User: The target is Prp, a ribosomal processing cysteine protease from Bacillota, possibly just one domain of it. The binder is a nanobody, and both chains are numbered sequentially as shown.

Target sequence: MISVAITKRNNQYYSILFDGHAGYDDAGYDIVCSAVSVLVLNTINSIEKFTDDAMTTEFVEEDGHIFTTFPESLSEKSQVLLDAMLLGLEEIQKQYGDEYISLLYKEV

Starting nanobody: DVQLQESGGGLVQAGGSLRLSCAASGSISDLILIGWWRQAPGKEREFVARIILGENINLADSVKGRFTISIDSAENTLALQMNRLKPEDTAVYYCFAVEESPYWGQGTQVTVSS

Modelled complex:
């Protein structure tokens, strides 16, 4: 199962945790894992390239986990990019089902 | 900043049980992720079990059905109950947490003898 945990603080994006396809070799999970990781990484790279927003990204245990935090206010560009990422992730979940991807949301 | 301290390691015979604990300096309920990784001599550190947002539990296939991960909110500790231990479970077990950044504990040795 691939998990993406998204947290918000004061109604603003605070963190994204991507928990990859660790210990699972099903071909369906490989496809979903690739799609999710491209969406997450493209969003992170776009925020870095197109905005000056503060952001930190860390990789834990050889790409098993990607953790990104936004310690300060986000520009409108970043908010749109993150909303677009969530739209894509929700469509992947709709298409493949909850056994392949879990989306977790929390206000922190 | 989160400080993590493991305890409960030791020597046990195959088929036995151990319970590991990880004490955190801040509230465990505020952590995005908390879990256990292990490293055997001469091997890479490997995933054992973790909890995301206090609710989403995952365990490595090699320990499913034998290990249980849980949070004790009253004691502010993470626990790993390890049952039916095998010699292959011999490793240093590390507590790991994510809040604003990742944090590692110092590790506790688990040795399972034949």
């Amino acid at each position: 199962m691939i998990s993406v945990a998204i947290t918000k603080r004061n109604n603003q994006y605070y963190s994204i945790l991507f928990d990859g396809h660790a210990g699972y070799d099903d071909a369906g999970y490989d496809i979903v894992c690739s799609a999710v990781s491209v969406l997450v990484l493209n969003t992170i790279n776009s925020i870095e390239k197109f905005t000056d927003d503060a952001m930190t990204t860390e990789f834990v245990e050889e790409d098993g986990h990607i953790f990104t935090t936004f310690p300060e206010s986000l520009s409108e560009k970043s908010q749109v990019l993150l909303d677009a990422m969530l739209l894509g992730l929700e469509e992947i979940q709709k298409q493949y089902g909850d056994e392949y991807i879990s989306l977790l949301y929390k206000e922190v | 900043d989160v400080q993590l301290q493991e305890s409960g390691g030791g020597l046990v015979q195959a088929g036995g049980s151990l319970r590991l604990s990880c004490a955190a300096s801040g509230s465990i309920s505020d952590l995005i992720l908390i879990g256990w990784w292990r490293q055997a001599p001469g091997k890479e550190r490997e995933f054992v079990a973790r909890i995301i947002l206090g609710e989403n539990i995952n365990l490595a296939d090699s320990v499913k059905g034998r290990f249980t991960i849980s949070i004790d909110s009253a004691e502010n500790t993470l626990a790993l109950q390890m049952n039916r231990l095998k010699p292959e479970d011999t490793a240093v077990y590390y507590c790991f947490a994510v809040e604003e950044s990742p944090y590692w504990g110092q590790g506790t040795q688990v040795t399972v003898s034949s």

Where does the nanobody sit?

Advisor: It lies across a surface made mostly of strands, with a few loop residues alongside. The target offers nonpolar side chains such as Ala5, Leu17, Phe67 and Leu104, with charged Asp19, Glu58 and Lys106 among them. All the structures and binding effects here are computed, so however believable they look, none is a measurement.

User: Each mutant is made from the template, the best design so far, and compared with it. What happens with I52Y, F96I and P102Q together?

Advisor: In CDR2, Ile52 rests against the target's Leu17, Asp19 and Leu104. In CDR3, Phe96 grazes target Val60 and Pro102 leans on target Glu58. Computed binding goes down sharply, and the template stays. The mutant has no reliable pose. Tyrosine may be too bulky at 52, but any of the mutations could be responsible.

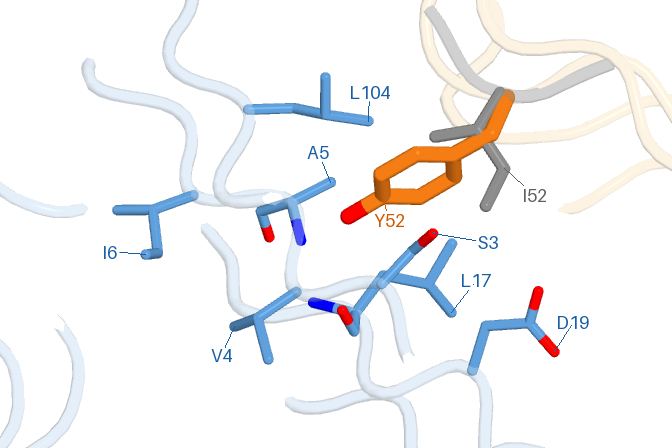
I52Y, overlaid on the earlier pose near target Leu17, Asp19 and Leu104, with the old side chain gray, the new one orange and target residues blue. The close-ups each come from a single predicted structure, whose polar contacts are dashed; some don't hold up in repeat predictions, and the text doesn't count them.

User: What about L53F?

Advisor: Leu53, in CDR2, touches the target's Ala5, Leu104 and Lys106. The mutation is predicted to be helpful and joins the template. Phenylalanine keeps those partners and reaches target Thr7 and Tyr105, although binder Ile52 slips off target Asp19. The broad ring probably covers more of these strands than leucine can.

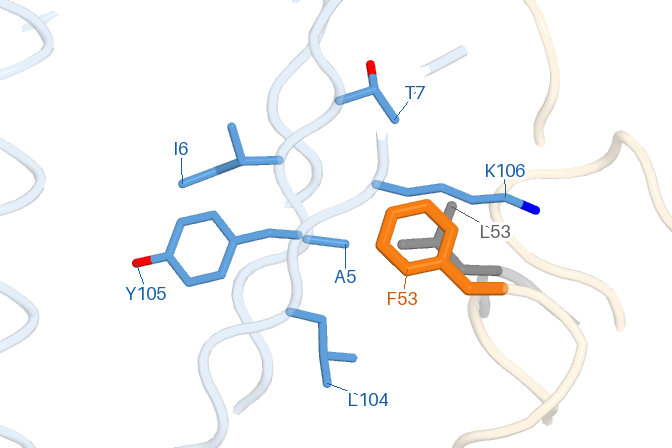
L53F with target Ala5, Thr7, Leu104, Tyr105 and Lys106.

User: And V98I?

Advisor: Val98, in CDR3, sits against the target's Phe67. This mutant comes out ahead in the prediction and becomes the template. Isoleucine holds Phe67 and also meets target Leu17, so its extra carbon likely fills a gap between these hydrophobic side chains.

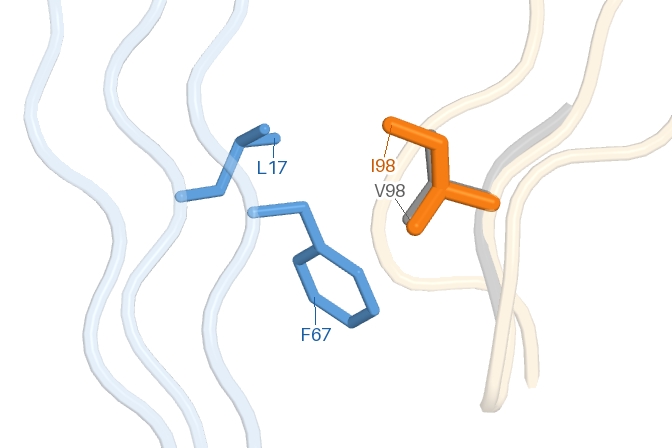
V98I beside target Leu17 and Phe67.

User: How does I32V fare?

Advisor: Ile32, in CDR1, contacts the target's Thr7, Leu17 and Phe67. The mutant is expected to be a weaker binder, so isoleucine stays. Valine retains only Leu17, a target residue that binder Ile98 loses and Ile52 picks up. The shorter side chain may leave this template's hydrophobic patch less well filled.

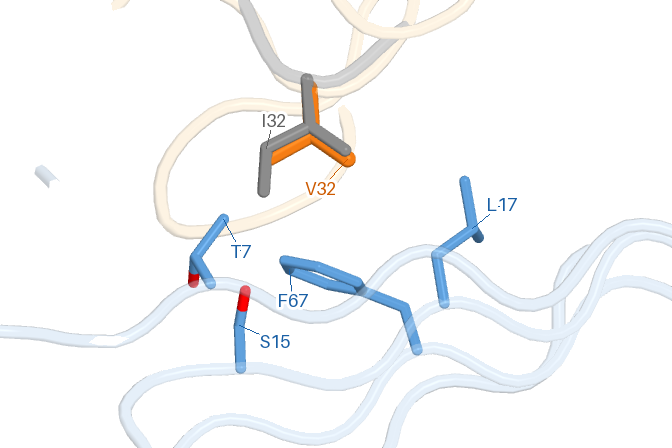
I32V among target Thr7, Ser15, Leu17 and Phe67.

User: What does F96M do?

Advisor: Phe96 now lies against the target's Val60. The swap is predicted to be harmless, with no gain to justify keeping it. Methionine finds no lasting partner, while binder Ile52 gains target Leu17. The Val60 contact seems to contribute little.

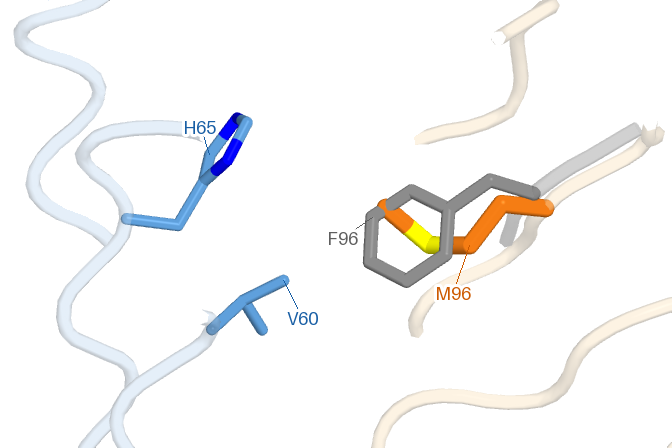
F96M near target Val60 and His65.

User: Suppose CDR2 takes R50Y, I52N and N56A.

Advisor: Arg50 forms a salt bridge with the target's Asp19 and a hydrogen bond to its Ser3, while Ile52 and Asn56 both touch its Leu104. This mutant comes out far behind in the prediction and is dropped. No trustworthy pose emerges. Tyrosine cannot replace arginine's charge, making the salt bridge a plausible casualty, but the other mutations could matter too.

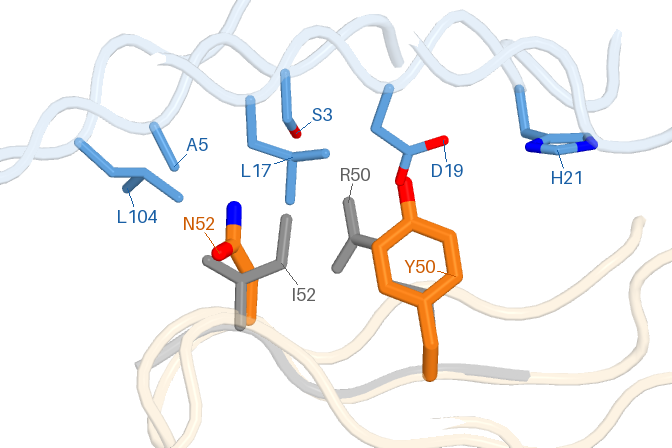
I52N and R50Y, overlaid on the earlier pose, with target Ser3, Leu17, Asp19 and Leu104.

User: What about S29L, E99F and P102E?

Advisor: Ser29, in CDR1, makes a backbone hydrogen bond to the target's Lys106. In CDR3, Glu99 brushes target Phe67, and Pro102 rests on target Glu58 and Val60. Computed binding is about level, and the template stands. Leu29 keeps the backbone bond, and Phe99 remains peripheral. Glu102's backbone and binder Ser101 form hydrogen bonds to Glu58, but Glu102 also brings a negative charge near that acid, so the effects may cancel.

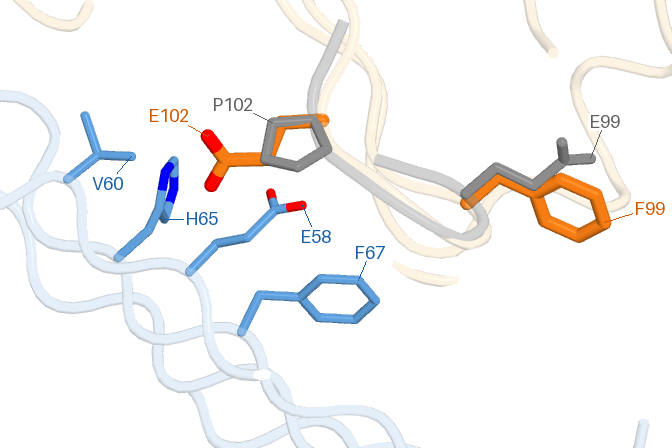
P102E and E99F with target Glu58, Val60, His65 and Phe67.

User: And L33I?

Advisor: Leu33, in CDR1, leans on the target's Leu17. Computed binding goes down, so leucine is retained. Isoleucine touches both Leu17 and target His65, but binder Ile98 loses Leu17. Branching closer to the backbone may disturb how neighbouring side chains fit together.

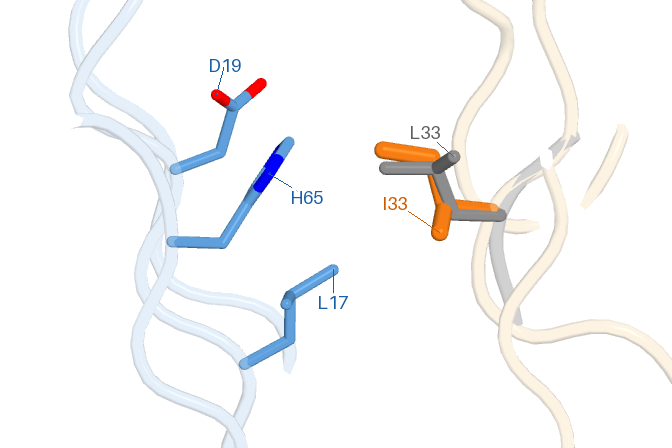
L33I beside target Leu17, Asp19 and His65.

User: What happens with E99Y?

Advisor: Glu99 only skims the target's Phe67. The mutant comes out even in the prediction and is not kept. Tyrosine hardly reaches Phe67 either, although binder Ile52 regains target Asp19. The ring probably has too little target within reach to matter.

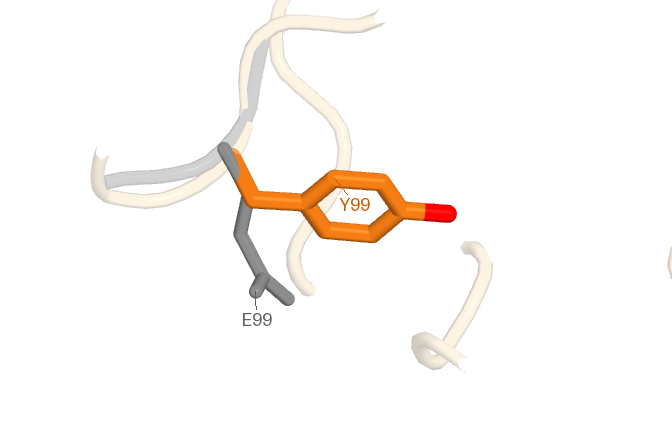
E99Y, with no target residue close enough to draw.

User: How about S29L, N56E and N58A?

Advisor: Ser29 has its backbone bond to the target's Lys106. In CDR2, Asn56 touches target Leu104, and Asn58 makes a hydrogen bond to the backbone of target His21. The mutant is expected to be a stronger binder, and all three mutations enter the template.

Glu56 keeps Leu104, adds target Met1, and forms hydrogen bonds to target Ser3 and Ser102. Leu29 preserves the backbone bond, Ala58 has no steady partner, and binder Ile52 recovers target Asp19. Glutamate's longer reach to the serine hydroxyls is a plausible explanation, but no mutant separates its effect from the others.

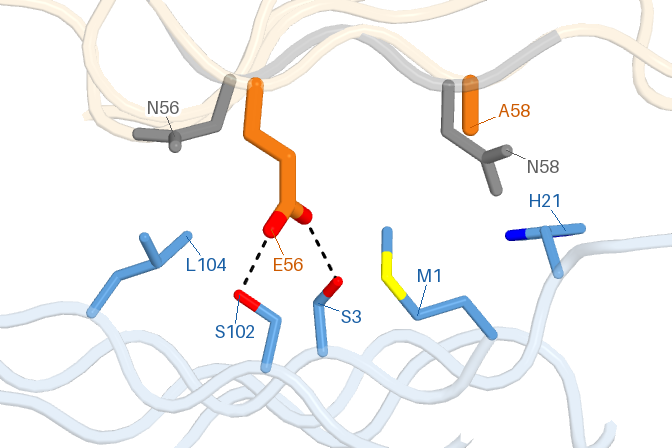
N56E and N58A with target Met1, Ser3, His21, Ser102 and Leu104.

User: What does E99L do?

Advisor: Glu99 still just grazes the target's Phe67. Computed binding hardly moves, so the template is unchanged. Leucine is equally peripheral. Binder Trp37, in the framework, trades target His21 and Glu61 for packing and a hydrogen bond with target Asp63, and binder Phe96 leaves target Val60. Position 99 seems indifferent to the side chains tried.

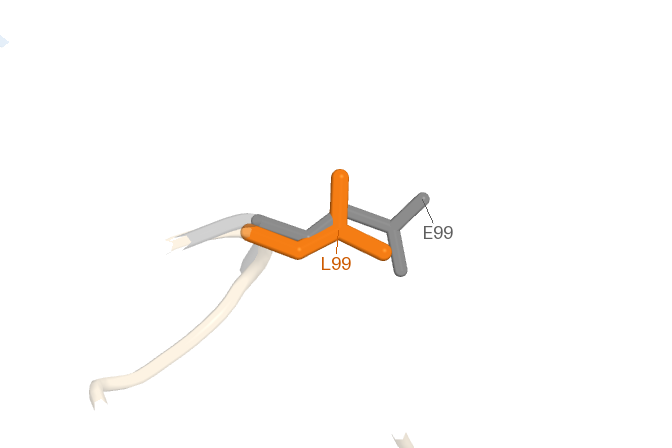
E99L, with no target residue near enough to show.

User: What about I32V on this template?

Advisor: Ile32 again contacts the target's Thr7, Leu17 and Phe67. This time the mutation is predicted to be harmless, though it is not adopted. As before, valine keeps only Leu17, which binder Ile98 loses and Ile52 gains. The contacts do not explain the different outcome, so the earlier penalty may not be general.

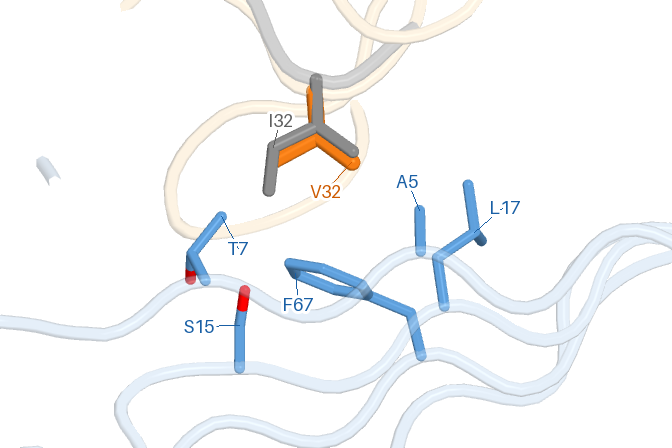
I32V with target Ala5, Thr7, Ser15, Leu17 and Phe67.

User: And I32P, L33M and I52L together?

Advisor: Ile32 spans the target's Thr7, Leu17 and Phe67, Leu33 touches its Leu17 and His65, and Ile52 meets its Asp19 and Leu104. The combination is predicted to be very harmful and is discarded.

Pro32 keeps only Phe67, Met33 trades Leu17 for Asp19, and Leu52 touches just Leu17. Binder Glu55 gains a salt bridge to target Lys106, but Leu29 loses its backbone bond there, and binder Phe53 leaves target Tyr105. Proline may distort CDR1, though the blame cannot be assigned to one mutation.

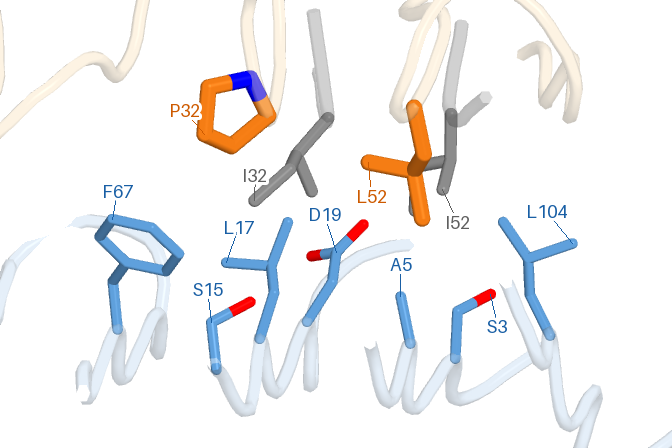
I32P and I52L with target Leu17, Asp19, Phe67 and Leu104.

User: What happens with I32V, G54S and E100D?

Advisor: Ile32 has the same partners, Gly54 in CDR2 has no regular contact, and Glu100 in CDR3 brushes the target's Phe67 and Thr69. The mutant is expected to bind about as well as the template, which stays. Val32 holds target Leu17 and Phe67 but loses Thr7, while Ser54 and Asp100 add no contacts. Such modest changes probably leave the main packing largely intact.

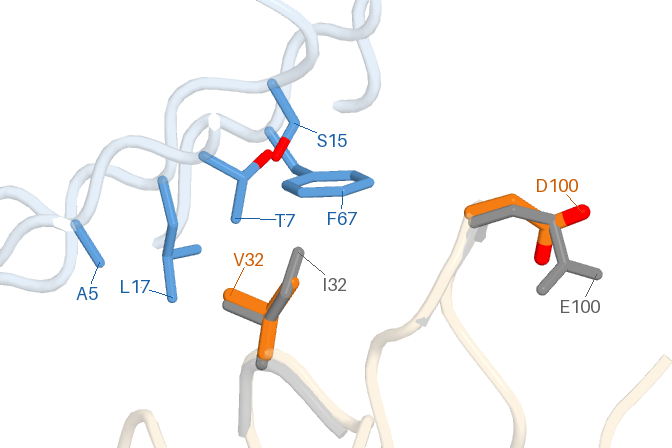
I32V and E100D with target Thr7, Leu17 and Phe67.

User: And E100D alone?

Advisor: Glu100 has only glancing contact with the target's Phe67 and Thr69. The prediction is essentially a tie, so glutamate stays. Aspartate skims the same residues and keeps the charge, suggesting that this small difference in length matters little here.

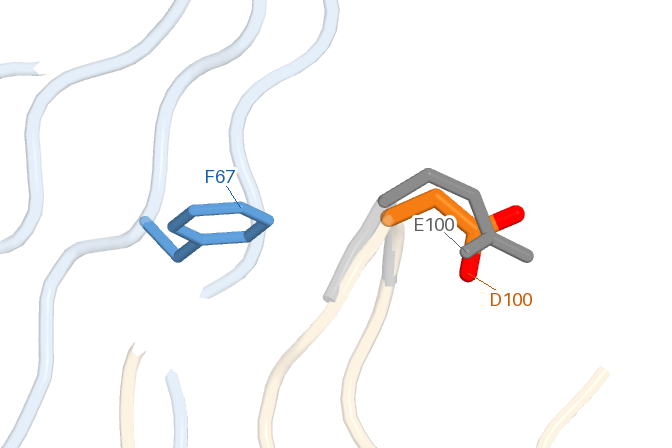
E100D near target Phe67.

User: What about L29F, I32F and L33V in CDR1?

Advisor: Leu29 makes the backbone bond to the target's Lys106, Ile32 contacts its Thr7, Leu17 and Phe67, and Leu33 meets its Leu17 and His65. The mutant is expected to be a much weaker binder and is not kept.

Phe32 adds target Ala5 and Ser15, but Phe29 loses the backbone bond and Val33 loses His65. Binder Phe53 also leaves target Tyr105, and binder Ile98 leaves Leu17. The rings may crowd the loop, or valine may fit poorly; either way, extra contacts at one position do not guarantee a better design.

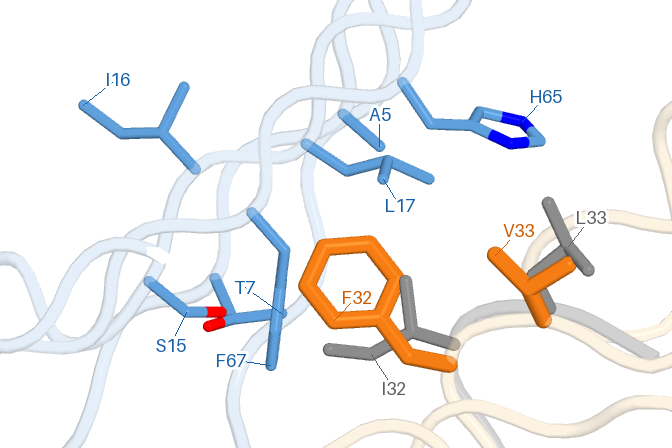
I32F and L33V with target Ala5, Thr7, Ser15, Leu17, His65 and Phe67.

User: Which design is best overall?

Advisor: The template carrying S29L, L53F, N56E, N58A and V98I. It comes out far ahead of the starting nanobody in the prediction, and its interface is modelled with confidence.

Its sequence is: DVQLQESGGGLVQAGGSLRLSCAASGSILDLILIGWWRQAPGKEREFVARIIFGEEIALADSVKGRFTISIDSAENTLALQMNRLKPEDTAVYYCFAIEESPYWGQGTQVTVSS

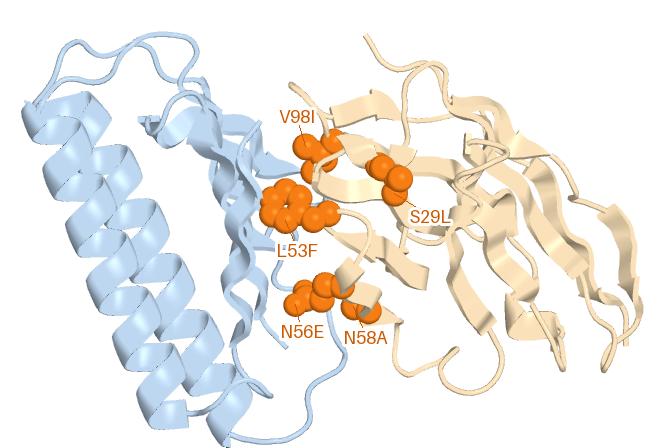
The final complex, with the target pale blue, the binder pale orange and side chains that differ from the start as orange spheres.

User: What does this target want from a binder?

Advisor: The predictions favor closely fitted hydrophobic side chains across its strands. The clearest gains come from binder Phe53, covering the target's Ala5, Thr7 and Leu104 through Lys106, and binder Ile98, bridging its Leu17 and Phe67. Around that same patch, they favor leucine at binder position 33 and isoleucine at 32, where valine is sometimes tolerated.

The favored design also has Arg50 paired with target Asp19, Ile52 against target Leu104, Glu56 reaching target Ser3 and Ser102, and a backbone bond from position 29 to target Lys106. These positions are only tested in combinations, so their individual value is less certain. Binder positions 96, 99 and 100 tolerate the single swaps tried but offer no gain.

The predictions argue against isoleucine at 33 and, more tentatively, against proline or a bulky ring at 32, removing the charge at 50, or replacing Ile52, since every mutant with one of those changes also carries others.